The target is a bacterial polymerase beta nucleotidyltransferase domain-containing protein.

Target sequence: MVTFGLSKETIGKINGIFHKYPVIERILIYGCRAKGTFCPSSDIDLTLMGDQIDLSIQYAIENDLDDLLLPYKFDLSVFKKIDNPDFIEHINRVGKEFYLRRHDEYGGNQIRFAGITR

Starting binder: MRELRAQLRDILRTVQAALQTANKEDRDLLQEHEEWIEMFLEHNDGDPEKAREFIALQSRWVRRIIERMAAQ

This is the structural model for those sequences.
């Protein structure tokens, strides 16, 4: 199963990186891969949403993504820092949810233990 | 442009050779690189600047995968 031209496994690796950074609330994908048609580009265009995302964190995320050694070029921006209105409008029009941090996903009634087998 | 395409085919041969000895995790990653190099050769043959950028990207990451394989 493929989403945005990426396998479920590859998306899982990418989102595993984003999950490490609690300041990230949401990420939208835009550009060629967001259109739902064939996209021969290796670019993955993402905009990060969160009030506390600074340049140091953006740089750390970029390094973590590079270490996945995937064949893609990640183009990251921080949405609140975008000041071009045409770019903001484009993202609002075509952007699709790539990652959403869920704050209540730990609210189960039971604690699950990892099994250890000898 | 002919030289750039030859460079991509050299990287592709390197990936294909590495696939012969890769473990399962490295094989999946190398196969994703193989697919995208083949896609680029098929669909992106007119822009030398894009080709150079893509070559640099694939070269760097394929080399790191192979170095990781050799360190194990």

All structures and binding effects here are computed rather than measured, so they may be mistaken.

What does the binder mutation H33->M do?

Prediction: The modelled interaction gets much weaker. In helix 2, H33 hydrogen-bonds to the backbone of target L69 and rests against target P71, whereas the mutant has no reliable docking position. The site probably needs histidine's combination of a compact ring and a well-placed polar group.

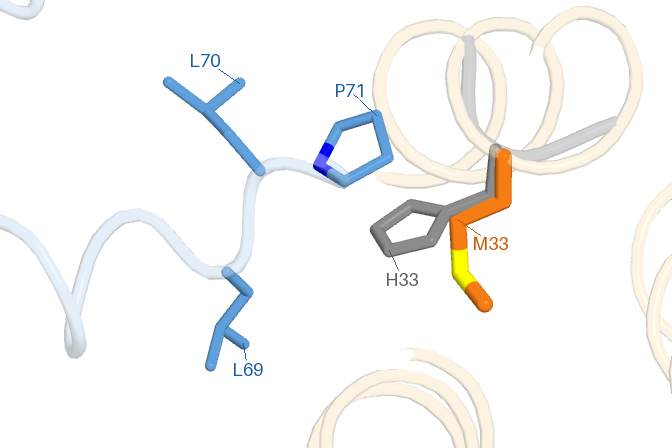
H33->M overlaid on the parent's pose, with the old side chain gray, the new one orange and target L69, L70 and P71 blue. The close-ups each come from a single predicted structure, whose polar contacts are dashed; only those that persist from model to model count as bonds in the text.

How does H33->R + I65->A compare with the unchanged parent?

Prediction: The result is a far weaker modelled interaction, with no dependable placement. Arginine can donate hydrogen bonds but may be too long to replace H33, while alanine shortens a helix 3 side chain that touched target L69. Either mutation could be responsible.

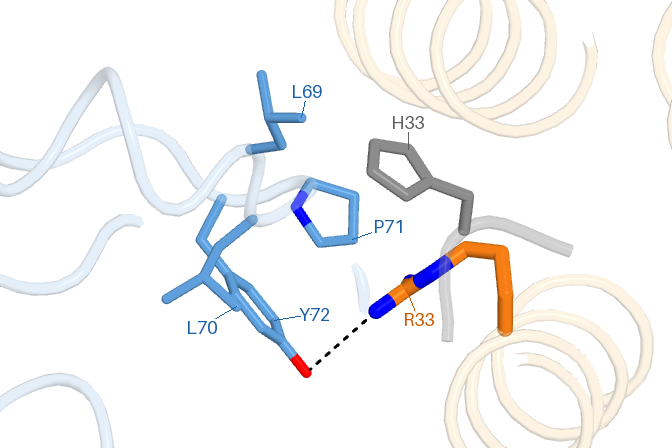
H33->R beside target L69, L70, P71 and Y72.

What follows from H43->Y, further along helix 2?

Prediction: The modelled interaction gets stronger, and this mutant becomes the parent. Histidine and tyrosine both lie against target F38 and P40. With the partners unchanged, a plausible explanation is that the larger ring covers these nonpolar residues better.

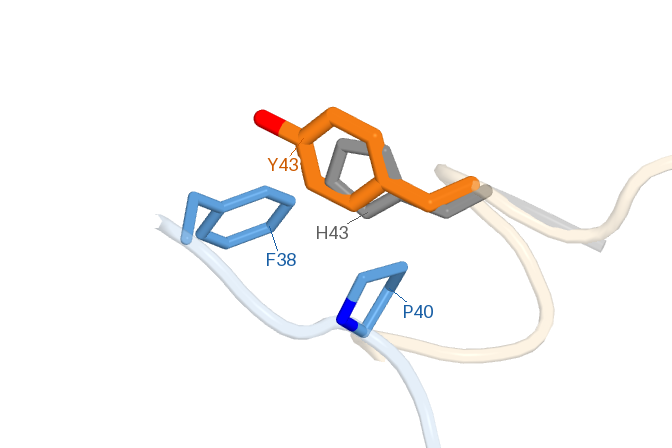
H43->Y with target F38 and P40.

What happens with R64->M in helix 3?

Prediction: This weakens the modelled interaction, so the parent stays. Methionine keeps arginine's contact with target L69, but binder W36 and F54 lose touch with target S42, and W36 loses its hydrogen bond to target Y72. These distant losses suggest a shift in how the binder sits.

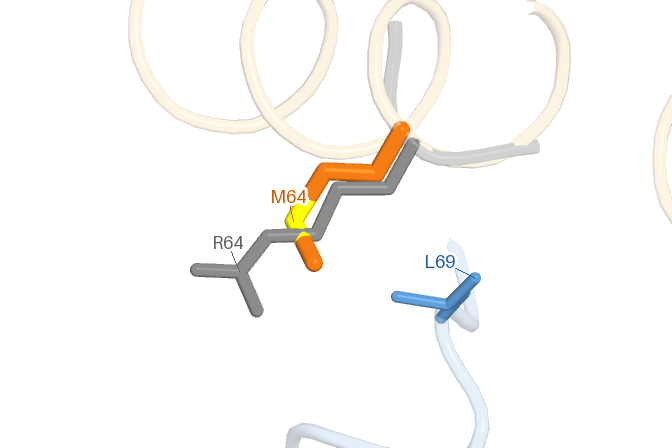
R64->M next to target L69.

How does H33->W + L57->W fare?

Prediction: The modelled interaction is much weaker, and the binder's position becomes uncertain. In the parent, H33 meets target L69 and P71, while L57 in helix 3 lies along target Y72 and K73. Tryptophan may crowd either site, but this mutant cannot tell us which.

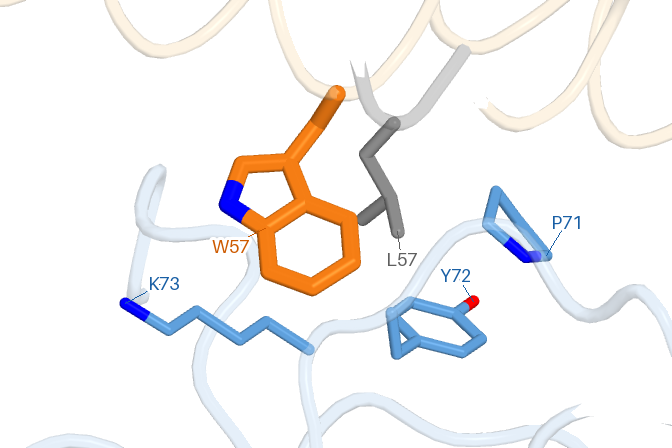
L57->W near target P71, Y72 and K73.

What about the neighbouring mutations E32->N + H33->I?

Prediction: Together they sharply weaken the modelled interaction, leaving no convincing bound arrangement. Binder E32 hydrogen-bonds to target T10 and Y72, which the shorter asparagine may not reach. Isoleucine, meanwhile, has no polar side-chain group to offer the backbone of target L69.

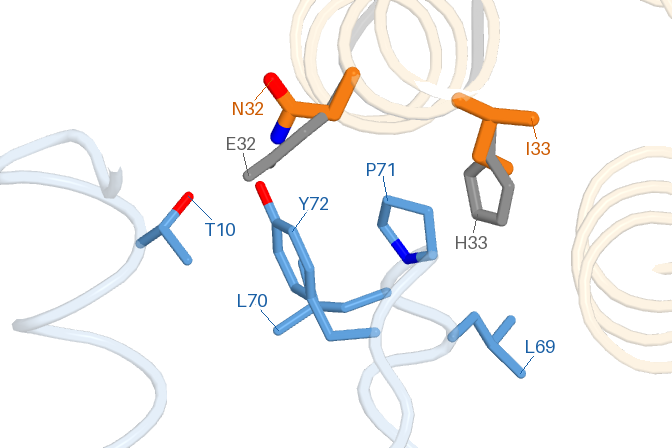
E32->N + H33->I overlaid on the parent's pose, with target T10, L69, L70, P71 and Y72.

What is the effect of R64->M + I65->R?

Prediction: The modelled interaction becomes far weaker, and the mutant cannot be placed reliably. Both original residues touch target L69. R64->M alone costs less, which suggests that replacing the hydrophobic I65 with a charged side chain beside that leucine adds to the damage.

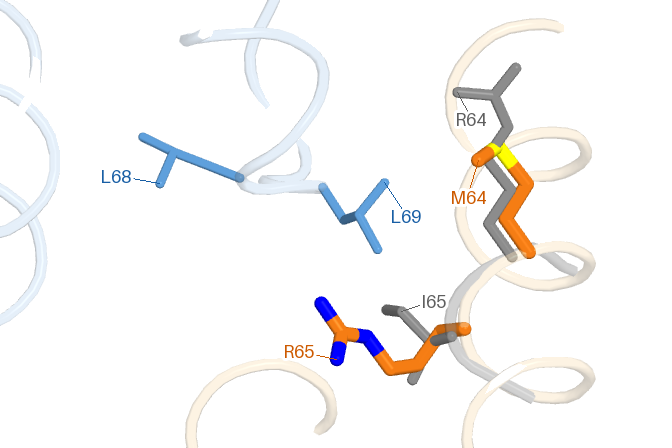
R64->M + I65->R superimposed on the parent's pose, with target L68 and L69.

How does the binder respond to W36->V + E42->R in helix 2?

Prediction: A stronger modelled interaction makes this the new parent. W36 spreads across target R33, P40, S41, S42, P71 and Y72, hydrogen-bonding to the last. Valine retains P40, S41, P71 and Y72, without the hydrogen bond. Binder F40 and F54 now reach target S41, while binder M39 and Y43 leave target F38.

The smaller side chain may let the helices settle differently. Binder position 42 has no lasting contact before or after, although its charge reversal could also contribute.

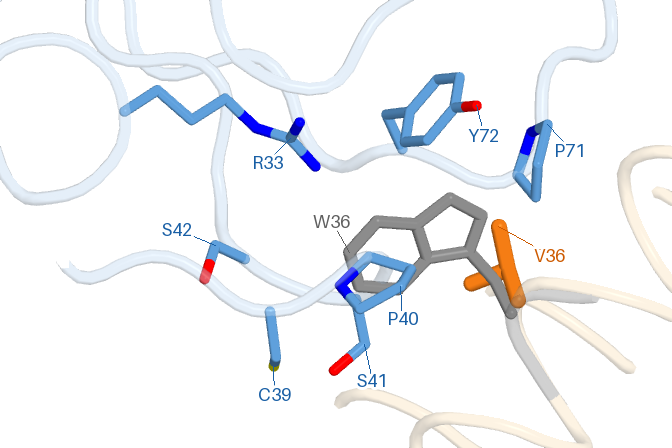
W36->V among target R33, C39, P40, S41, S42, P71 and Y72.

What do L57->W + Q58->F do in helix 3?

Prediction: The modelled interaction is about the same, and the parent is kept. W57 touches target K73 but no longer Y72. F58 still meets target P71 but lacks glutamine's hydrogen bond to its backbone, and contacts elsewhere with target S41 fade. Gains may compensate: binder Y43 meets target F38 and P40, and binder R60 forms a salt bridge with target D66.

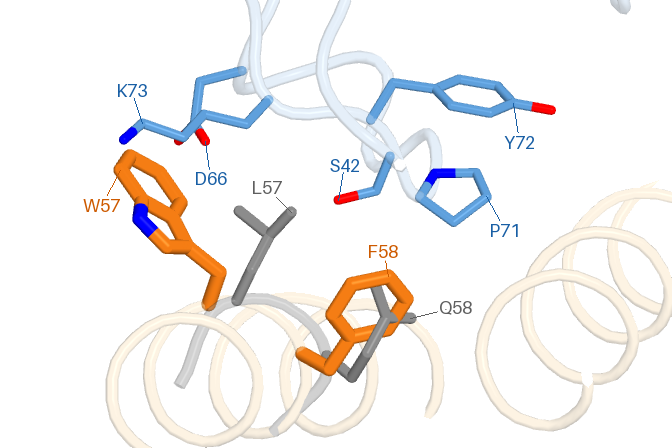
L57->W + Q58->F with target S42, D66, P71, Y72 and K73.

Where does L29->Q + R68->E lead?

Prediction: The modelled strength holds roughly level, so neither mutation is adopted. In helix 2, position 29 trades nonpolar contact with target L69 and L70 for a hydrogen bond to the backbone of target L68, perhaps an even exchange. Binder position 68 only grazes target L69 with either charge.

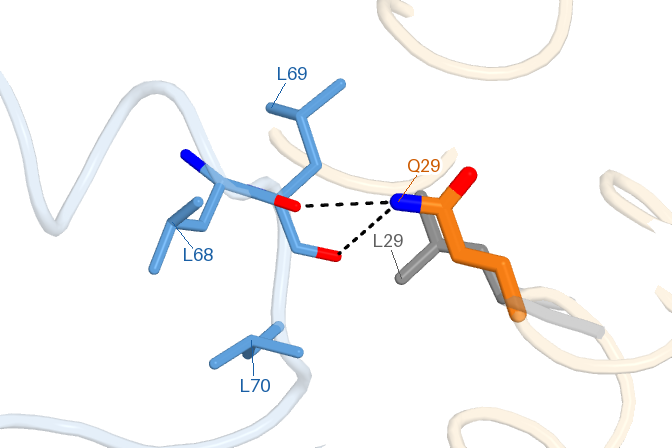
L29->Q beside target L68, L69 and L70.

What does H33->I do on its own?

Prediction: It greatly weakens the modelled interaction, and no trustworthy placement remains even with binder E32 intact. Hydrophobic bulk apparently cannot replace a ring that both leans on target P71 and hydrogen-bonds to the backbone of target L69.

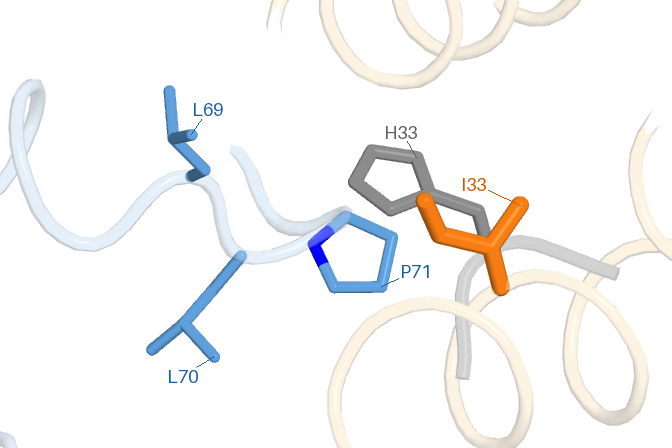
H33->I with target L69, L70 and P71.

How about L29->F + Y43->E?

Prediction: The modelled interaction gets much weaker, with the docking unresolved. Phenylalanine may fit poorly where leucine nestles against target L69 and L70. Binder Y43 has no persistent contact in this parent, which points toward position 29, but an effect of the new negative charge cannot be excluded.

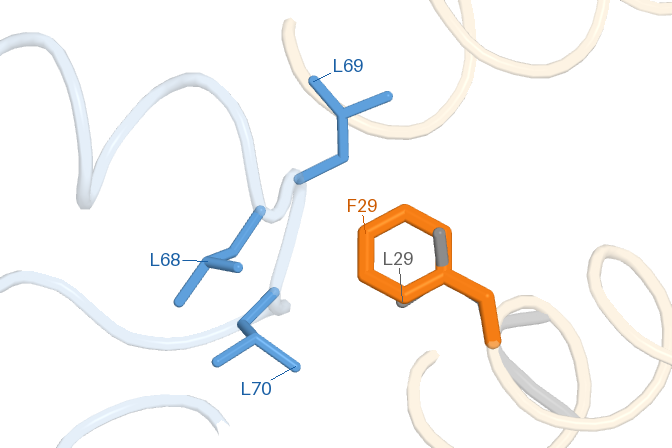
L29->F overlaid on the parent's pose, with target L68, L69 and L70.

What happens with H33->W alone?

Prediction: A far weaker modelled interaction results, without a dependable bound position. Tryptophan, like histidine, is aromatic and can donate a hydrogen bond. Size and geometry therefore seem to matter in reaching the backbone of target L69 while fitting beside P71.

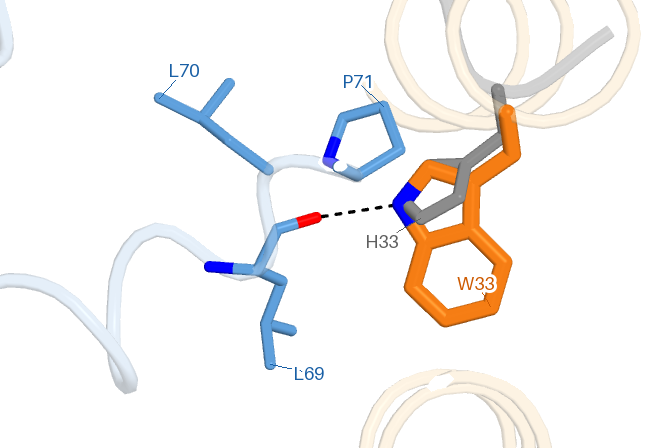
H33->W near target L69, L70 and P71.

What comes of I65->W?

Prediction: The modelled interaction weakens greatly. Isoleucine sits against target L69, whereas tryptophan makes no consistent target contact, and binder Q58 stops resting on target P71. New polar contacts from binder R60 and R64 to target D66 do not make up for this. The large ring probably cannot fit where isoleucine does.

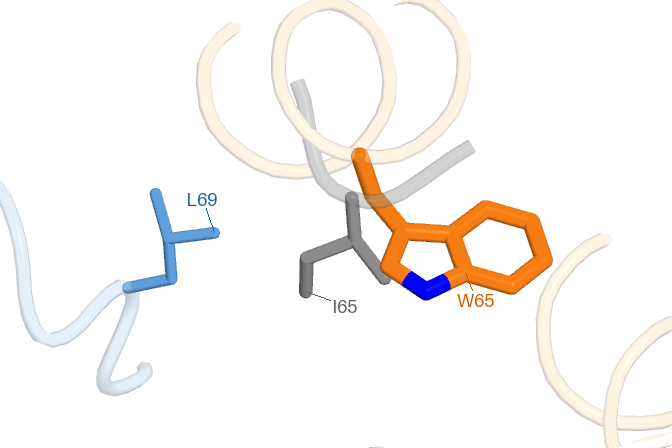
I65->W and target L69.

How does E32->M + F54->I compare with the parent?

Prediction: There is little change in modelled strength, and the parent stands. M32 keeps contact with target P71 but gives up the hydrogen bonds to target T10 and Y72. In helix 3, I54 only brushes target S41, and Q58 loses its hydrogen bond to target P71. Binder K50 may offset this by hydrogen-bonding to the backbone of target S41 and forming a salt bridge with target D43.

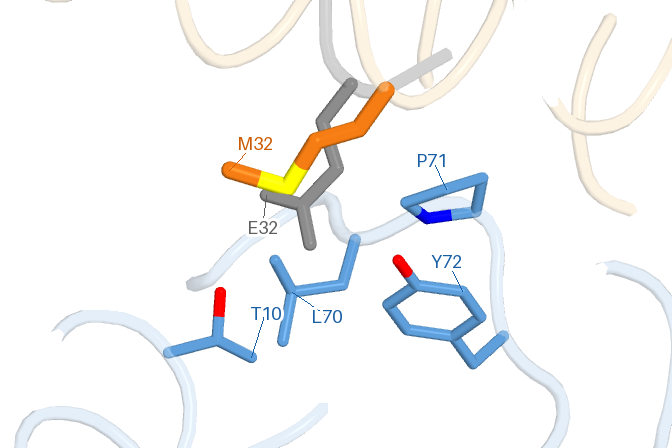
E32->M with target T10, L70, P71 and Y72.

What is the effect of D45->K + W61->L?

Prediction: The modelled interaction grows stronger, and both mutations are kept. In helix 3, W61 touches target D66 and L69, whereas leucine meets target L69 and P71, a more uniformly nonpolar setting. Binder R60 and R64 gain salt bridges with target D66, possibly because the bulky ring is gone. Binder position 45, in a loop, makes no stable contact either way, but its share of the gain cannot be separated.

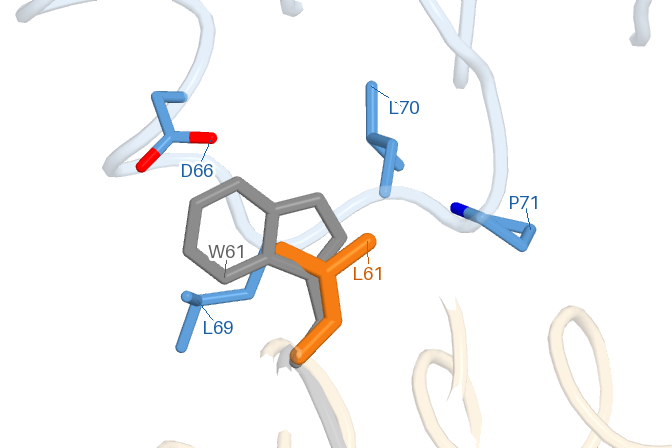
W61->L among target D66, L69, L70 and P71.

The best design overall carries W36->V + E42->R + H43->Y + D45->K + W61->L, and its modelled interaction is far stronger than that of the starting binder.

Final binder: MRELRAQLRDILRTVQAALQTANKEDRDLLQEHEEVIEMFLRYNKGDPEKAREFIALQSRLVRRIIERMAAQ

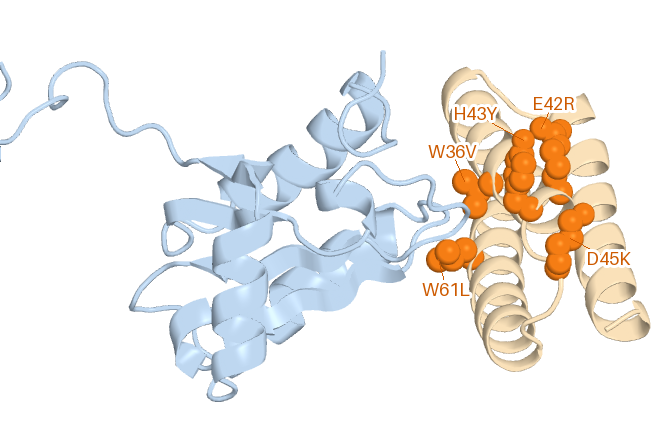
The whole final complex, with the target pale blue, the binder pale orange and side chains that differ from the start as orange spheres.

The predictions favor a binder built around the target's loop from L69 to Y72. The clearest preference is histidine at binder position 33, hydrogen-bonded to the backbone of target L69 and resting on P71. Medium-sized aliphatic side chains, binder L29, L61 and I65, surround target L69, while the small V36 meets target P71 and Y72. Nearby, binder F40 and F54 touch target S41 and binder L57 touches target K73. Complementary charges complete the interface, with binder E53 pairing with target K73, R60 with target D66, and R64 with target D66 and D67.

The hydrogen bonds from binder E32 and Q58 appear replaceable when other contacts form, and glutamine is tolerated at position 29, though all of this comes from paired mutations. The predictions argue against replacing binder H33, putting methionine at 64 or putting tryptophan at 65. Less certainly, they also disfavor alanine or arginine at 65 and phenylalanine at 29.